Biochemist: This site on a Bacillus glutaredoxin family protein mixes acidic side chains, hydrophobic ones and exposed loop backbone. How can one antibody Fv satisfy all three?

The target: MLVVLYSDDNCFYCQKQKEWFDAQNVEFDERDISKEKNLKEVQQLGAIGVPFTVIYKEYETIKISGLNYKKLKKHLGLV

The starting Fv: VH: QVQLVQSGPEVKKPGTSMKISCKASGFTSTRYRVQWVRQARGQRLEWIGWIRIDSGITNYAQKFQERVTITRDMSTSTAYMELSSLRSEDTAVYYCAAFYFKGSIYEYWGQGTLVTVSS VL: DIQMTQSPSSLSASVGDRVTITCRASQSDDNYLNWYQQKPGRAPKLLIYAADKLESGVPSRFSGSGSGTDFTLTISSLQPEDFATYYCQQQLLFQSTFGQGTKLEIK

Modelled complex:
Amino acid sequence: MLVVLYSDDNCFYCQKQKEWFDAQNVEFDERDISKEKNLKEVQQLGAIGVPFTVIYKEYETIKISGLNYKKLKKHLGLV
Amino acid sequence: QVQLVQSGPEVKKPGTSMKISCKASGFTSTRYRVQWVRQARGQRLEWIGWIRIDSGITNYAQKFQERVTITRDMSTSTAYMELSSLRSEDTAVYYCAAFYFKGSIYEYWGQGTLVTVSS
Amino acid sequence: DIQMTQSPSSLSASVGDRVTITCRASQSDDNYLNWYQQKPGRAPKLLIYAADKLESGVPSRFSGSGSGTDFTLTISSLQPEDFATYYCQQQLLFQSTFGQGTKLEIK
Repeated sequence: MLVVLYSDDNCFYCQKQKEWFDAQNVEFDERDISKEKNLKEVQQLGAIGVPFTVIYKEYETIKISGLNYKKLKKHLGLV
Repeated sequence: QVQLVQSGPEVKKPGTSMKISCKASGFTSTRYRVQWVRQARGQRLEWIGWIRIDSGITNYAQKFQERVTITRDMSTSTAYMELSSLRSEDTAVYYCAAFYFKGSIYEYWGQGTLVTVSS
Repeated sequence: DIQMTQSPSSLSASVGDRVTITCRASQSDDNYLNWYQQKPGRAPKLLIYAADKLESGVPSRFSGSGSGTDFTLTISSLQPEDFATYYCQQQLLFQSTFGQGTKLEIK
């Protein structure tokens, strides 16, 4: 399972998302959208903003917009 | 003390372009974003797009994608917004706003620039 | 795109009144809702960000609440300087939508 976080260093909600992942002991690959490659990637994924989380599982890919902790807990197997 | 000062009012003919400036002062770094918002008389605020000052990366609202160009000049701390193929419905007050996050959200607005499009 | 609908469109109130303005998003899972105050001939001023967080320098009589699709701005005791138009905004870095505004007038 690979967790990718698209973020911006000038974003309040992105800081909150990273704090939440750290508090839950979730490892993630951070992709800063101040880099054009990452911006194009996240827009091609259909995101309308950041934070935007992609969870790559064996047979599915889960896309989560914003600080949706309910969906994140569900798909990360957290309670 | 952060301040944004915009260029003066403009009167334009349909089919032409306009370009307004937004000069920033009092920032201690270039890690901020300038966004552009417009407001026609009696209408809601309408978001146009932004530029990230340090990288020059832009993002535009879909409605304006084909007509807007946002740029910056770091040597003068000035952002620009150019709108082409002007129509009468582009008549509005255009605002720049700068924001950044460092522990808290900081947001500053320019005074607005009236652009009138008439024949 | 997300649509933002404010209610009421206009409101008359007296100094000292408690005022409530609502904003409904056509879609939501986000708490990226801002509230702005705008006086005639002036740029908007940020009051509330992240639905319920008070911007620095904004009086504590202003408060925000809500989540999902329904959000509320409350002024607990209206002051003379609070007569203005109020806008909500859903701000999602690649997309941003303002409500149509609520004009708050002196009764």

Structural biologist: All structures and outcomes here are computed, with binding judged from predicted interfaces rather than measured. Numbering is sequential along each chain. Each mutant is built on and compared with the reference, the best design so far.

Biochemist: Heavy-chain Phe101 touches target Asn10, Cys11, Phe12 and Gln15. What does F101W do?

Structural biologist: The modelled interaction gets weaker. Tryptophan finds no lasting contact, perhaps because its larger ring fits poorly.

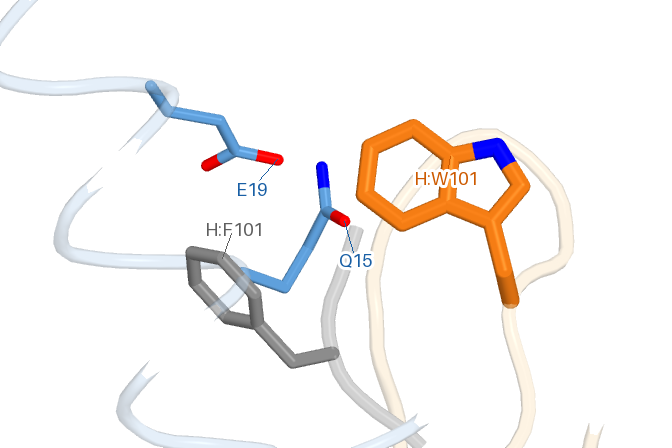
Heavy-chain F101W near target Gln15 and Glu19, overlaid on the new pose, with the old side chain gray, the new orange and target residues blue. Dashes in these pictures mark polar contacts in a single prediction; the text goes by what most predictions agree on, which may be fewer bonds.

Biochemist: Heavy-chain Tyr32 grazes target Asn10. And Y32R?

Structural biologist: Predicted binding hardly changes. Arginine stays equally peripheral, and tyrosine is kept.

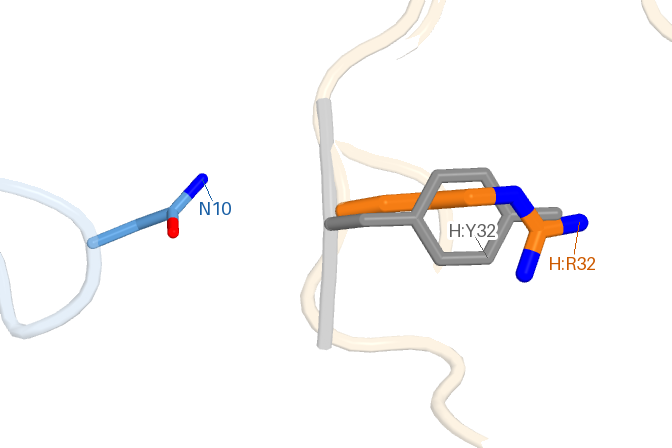
Heavy-chain Y32R beside target Asn10.

Biochemist: Heavy-chain Ile57 meets target Glu36, and light-chain Tyr32 meets target Tyr13 and Pro51. What about I57L/Y32Q?

Structural biologist: A predicted gain, and the new reference. Leucine spans target Ser34, Glu36 and Leu39, while glutamine keeps Tyr13. Leucine's branching may suit that surface better, but neither edit is isolated.

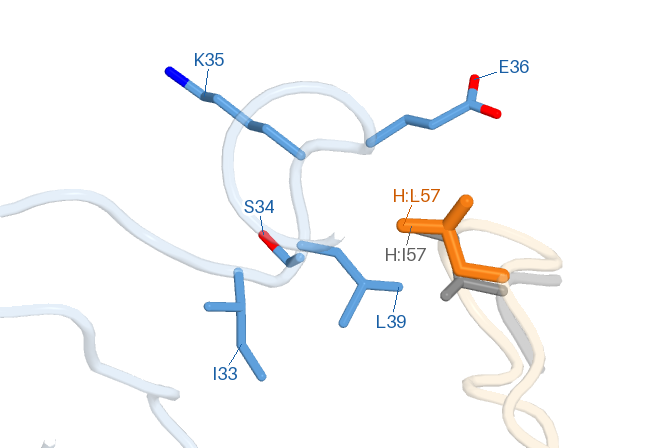
Heavy-chain I57L with target Ser34, Glu36 and Leu39.

Biochemist: Heavy-chain Arg52 forms salt bridges with target Asp8 and Asp9; light-chain Ala50 lies against target Phe12 and Tyr13. How does R52Y/A50L fare?

Structural biologist: The calculation strongly disfavors it. Leucine keeps both aromatic neighbors and tyrosine hydrogen-bonds to target Asp8, but those salt bridges vanish, and heavy-chain Arg31 shifts from target Asp9 to Asp32. Losing charge beside the aspartates is the likely cost.

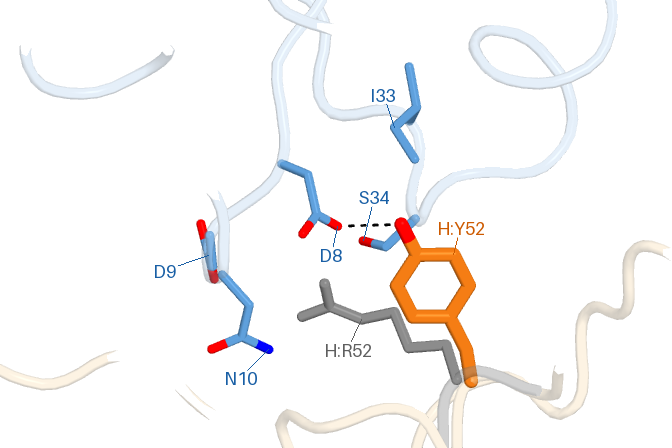
Heavy-chain R52Y with target Asp8, Asp9, Ile33 and Ser34.

Biochemist: Heavy-chain R33Y/R52K/Y100S replaces both arginines that pair with target Asp8, plus a tyrosine skimming target Asn10. What follows?

Structural biologist: A large predicted loss, with no reliable placement of the binder. A lone lysine may be unable to replace two arginines' charge and hydrogen bonds.

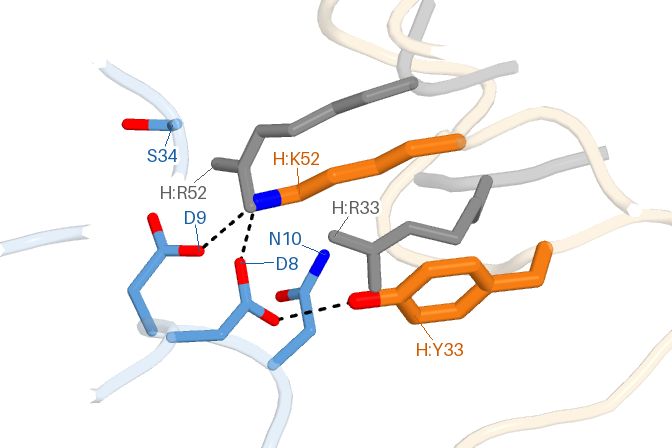
Heavy-chain R33Y/R52K near target Asp8, Asp9 and Asn10.

Biochemist: Heavy-chain Arg31 hydrogen-bonds to target Asp9 and Asn10, and light-chain Tyr49 rests on target Phe12. What of R31L/Y49R?

Structural biologist: It is predicted to impair binding severely. Leucine stays close but cannot make side-chain hydrogen bonds, and the new arginine finds no stable partner. Target Phe12 also loses light-chain Ala50, so both polar and nonpolar losses probably contribute.

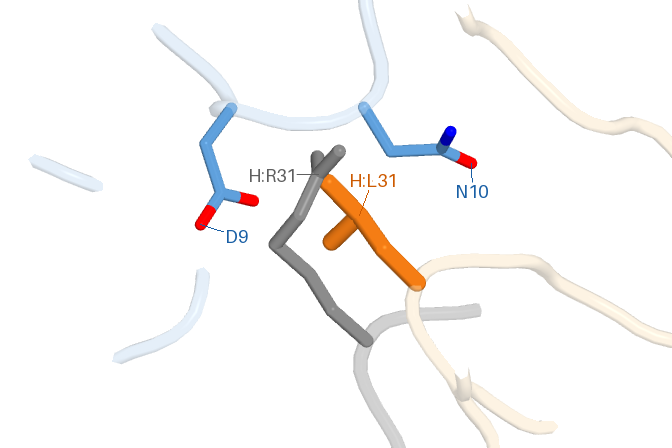
Heavy-chain R31L beside target Asp9 and Asn10.

Biochemist: Light-chain Phe94 reaches target Ile33, Leu39, Val42, Gln43 and the Ala47 to Gly49 loop. And F94L?

Structural biologist: The modelled interaction gets stronger, and this becomes the reference. Leucine touches only the loop, while light-chain Leu92 gains a backbone hydrogen bond with target Val50. A smaller hydrophobic side chain may let the backbones settle together.

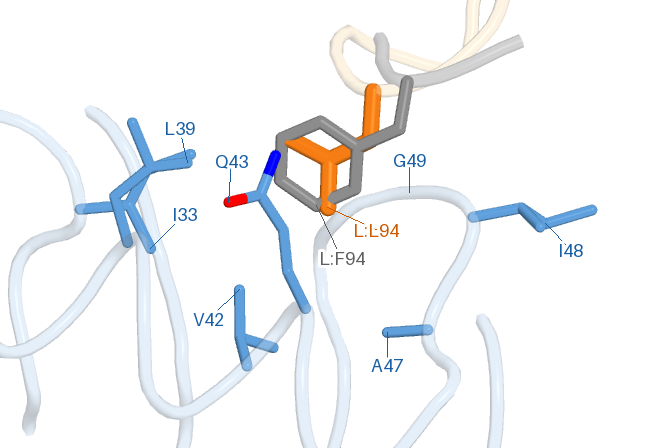
Light-chain F94L with target Leu39, Val42 and Ala47 to Gly49.

Biochemist: Suppose heavy-chain Y32R, near target Asn10, joins light-chain D30W/N31D. The old aspartate brushes target Ser65 to Leu67, and the asparagine contacts target Tyr13.

Structural biologist: The prediction is about level, so the reference stands. Tryptophan covers target Ile48 to Val50, Ser65 and Gly66, and the other two positions keep their partners. Heavy-chain Ile105 loses target Phe12, possibly offsetting the added surface.

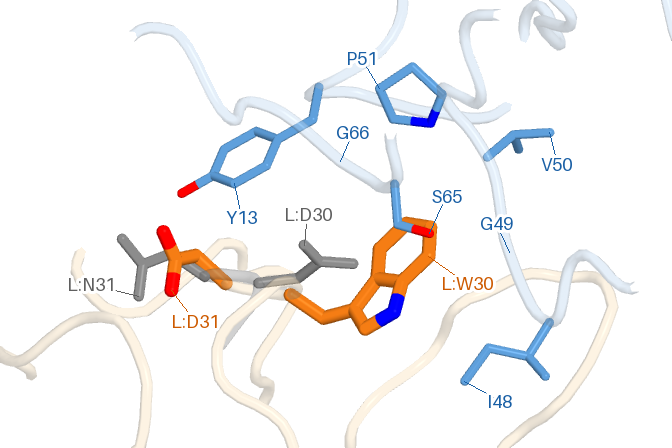
Light-chain D30W/N31D with target Tyr13, Val50 and Ser65.

Biochemist: Light-chain Ala50 meets target Phe12 and Tyr13, Leu93 meets target Asp8 and Val50, and Leu94 meets the target's Ile48 loop. What does A50W/L93H/L94Y do?

Structural biologist: Modelled binding gets far weaker, and no dependable arrangement emerges. Three new rings may crowd the interface.

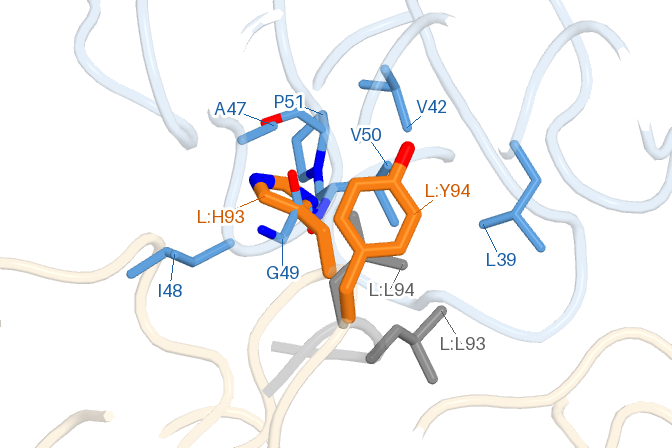
Light-chain L93H/L94Y laid onto the earlier pose, near target Ala47 to Pro51.

Biochemist: Heavy-chain Arg31 now pairs with target Asp9, and Leu57 lies along target Ser34 to Glu36 and Leu39. How about R31N/L57Y?

Structural biologist: It is heavily disfavored by the calculation. The pose is uncertain, so lost charge and added bulk are only candidate explanations.

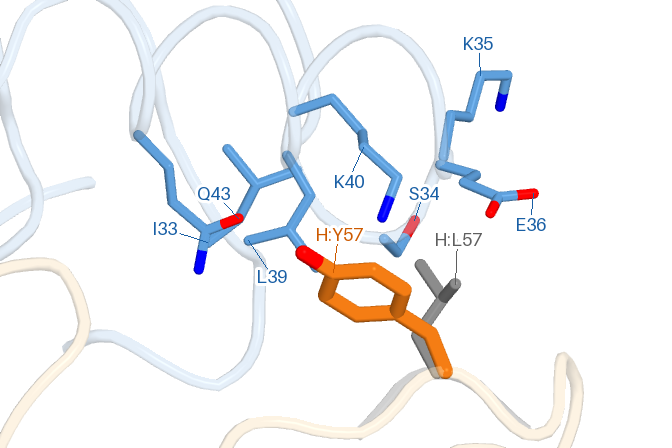
Heavy-chain L57Y laid onto the earlier pose, near target Glu36 and Leu39.

Biochemist: Consider heavy-chain Y100F with light-chain A50I/L92Y. On the target, the tyrosine grazes Asn10, the alanine touches Phe12 and Tyr13, and the leucine holds Ile48 and Val50.

Structural biologist: The predicted loss is large, yet all three positions keep their partners. Some heavy-chain contacts with target Asn10, Phe12 and Gln15 slip, but that hardly explains the size of the drop.

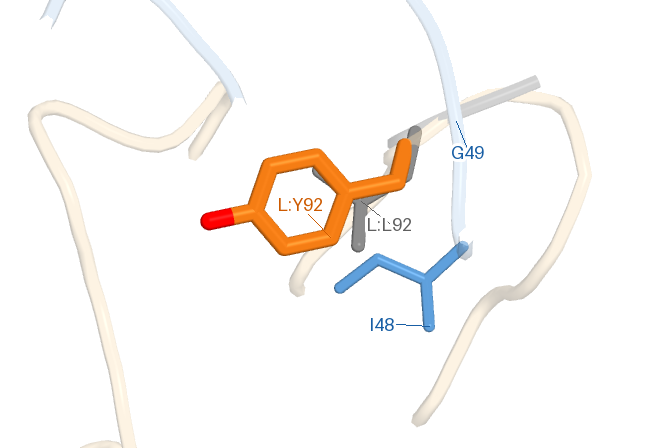
Light-chain L92Y beside target Ile48 and Gly49.

Biochemist: What about heavy-chain I105W with light-chain N31Y/L93I? The old residues touch target Phe12, Tyr13, and Asp8 plus Val50, respectively.

Structural biologist: The calculation favors it, making it the reference. Tyrosine lies across target Gly49 to Pro51, Ser65 and Gly66, hydrogen-bonding to the Gly66 backbone. Isoleucine adds target Cys11, while tryptophan makes only glancing contact. Light-chain Asp30 also gains a backbone bond with target Leu67. Bridging two target loops plausibly helps, though the edits share the credit.

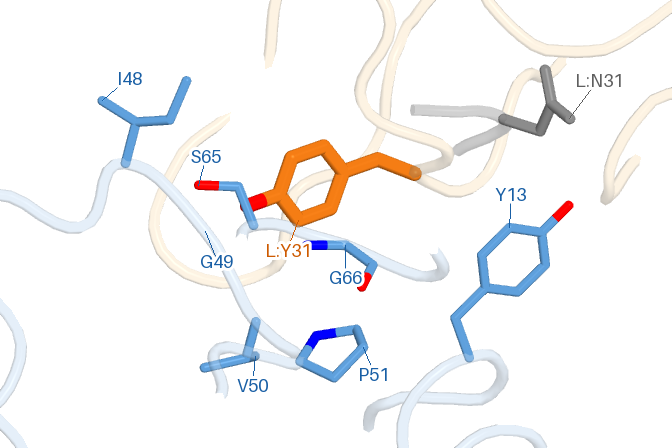
Light-chain N31Y with target Gly49 to Pro51, Ser65 and Gly66.

Biochemist: Heavy-chain Phe101 still touches target Asn10, Phe12 and Gln15. And F101L?

Structural biologist: Expected binding is much the same, and phenylalanine stays. Leucine reaches the same residues, suggesting that moderate hydrophobic bulk matters more than aromaticity.

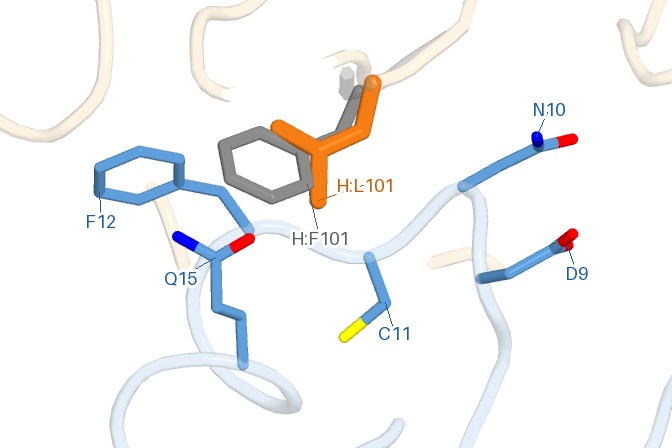
Heavy-chain F101L with target Asn10, Phe12 and Gln15.

Biochemist: Light-chain Asp30 sits against target Leu67, backbone bonded to backbone. What does D30N change?

Structural biologist: Little in the prediction, so it is not adopted. Asparagine keeps both contacts, which presumably need no charge.

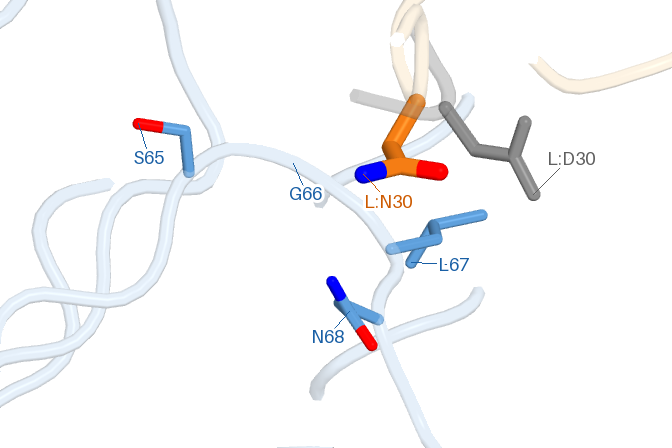
Light-chain D30N beside target Ser65 to Asn68.

Biochemist: Light-chain Tyr31 bridges two target loops, while Leu92 and Leu94 flank target Ile48. How does Y31L/L92I/L94F fare?

Structural biologist: The modelled interaction weakens sharply. Phenylalanine regains its broad reach, but the new leucine scarcely meets the target, and hydrogen bonds to the target backbone at Val50, Gly66 and Leu67 disappear. Those losses probably outweigh the extra packing.

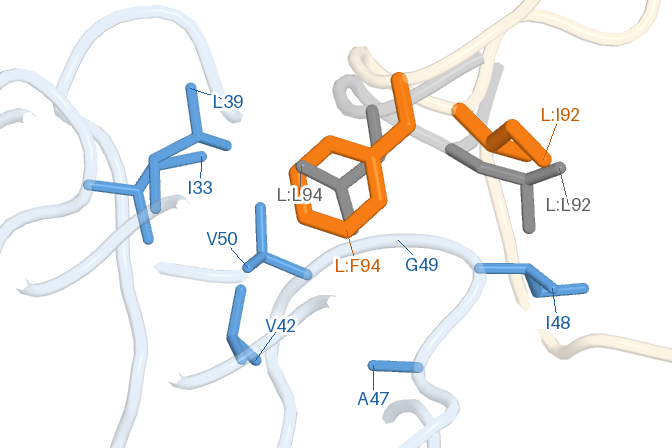
Light-chain L92I/L94F with target Leu39, Ile48 and Val50.

Biochemist: And light-chain L94E alone, where leucine touches target Ala47 to Gly49?

Structural biologist: It is predicted to impair binding greatly, leaving no trustworthy pose. Burying a carboxylate against this nonpolar stretch would likely cost hydration without supplying a partner.

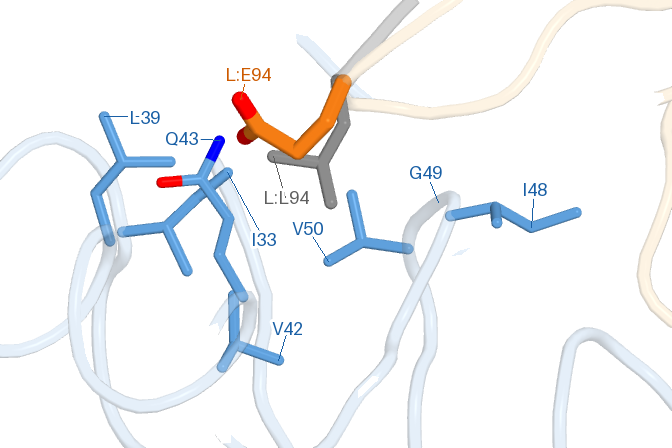
Light-chain L94E laid onto the earlier pose, near target Val42 and Ile48.

Biochemist: What about heavy-chain R52K with light-chain S28T/L94K? The arginine pairs with target Asp8 and Asp9, the serine skims target Asn68, and the leucine meets the target's Ile48 loop.

Structural biologist: A large predicted loss, with the binder's position unresolved. Lysine may bridge the aspartates poorly, and charge may again be unwelcome at light-chain 94, but the effects cannot be separated.

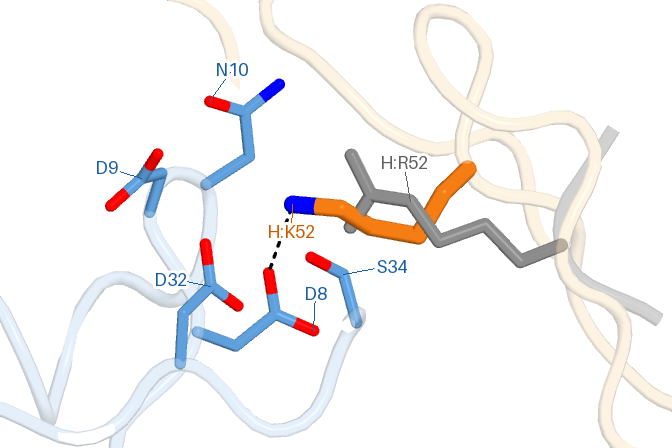
Heavy-chain R52K near target Asp8, Asp9 and Ser34.

Biochemist: Which design comes out best?

Structural biologist: The one carrying heavy-chain I57L/I105W and light-chain N31Y/Y32Q/L93I/F94L. Its predicted binding is far better than the start's, with a confidently modelled interface.

Its sequence: VH: QVQLVQSGPEVKKPGTSMKISCKASGFTSTRYRVQWVRQARGQRLEWIGWIRIDSGLTNYAQKFQERVTITRDMSTSTAYMELSSLRSEDTAVYYCAAFYFKGSWYEYWGQGTLVTVSS VL: DIQMTQSPSSLSASVGDRVTITCRASQSDDYQLNWYQQKPGRAPKLLIYAADKLESGVPSRFSGSGSGTDFTLTISSLQPEDFATYYCQQQLILQSTFGQGTKLEIK

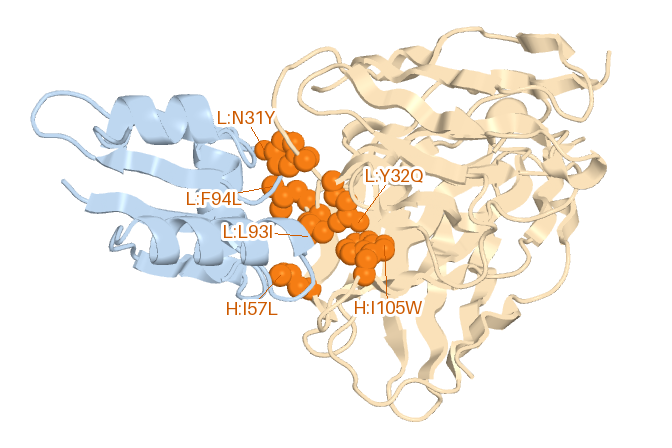
The final complex, with the target pale blue, the binder pale orange and changed side chains as orange spheres.

Biochemist: So what does this target want?

Structural biologist: The predictions favor arginines at heavy-chain 31, 33 and 52, facing target Asp8, Asp9 and Asn10. They favor moderate hydrophobic side chains: leucine at heavy-chain 57, phenylalanine or leucine at heavy-chain 101, and light-chain Leu92, Ile93 and Leu94 along target Ala47 to Val50. Light-chain Tyr31 bridges two target loops, while light-chain Tyr49 and Ala50 cover target Phe12.

They argue against tryptophan at heavy-chain 101 and charge at light-chain 94. Replacing those arginines or enlarging light-chain Ala50 also looks risky, although that evidence comes only from combined edits.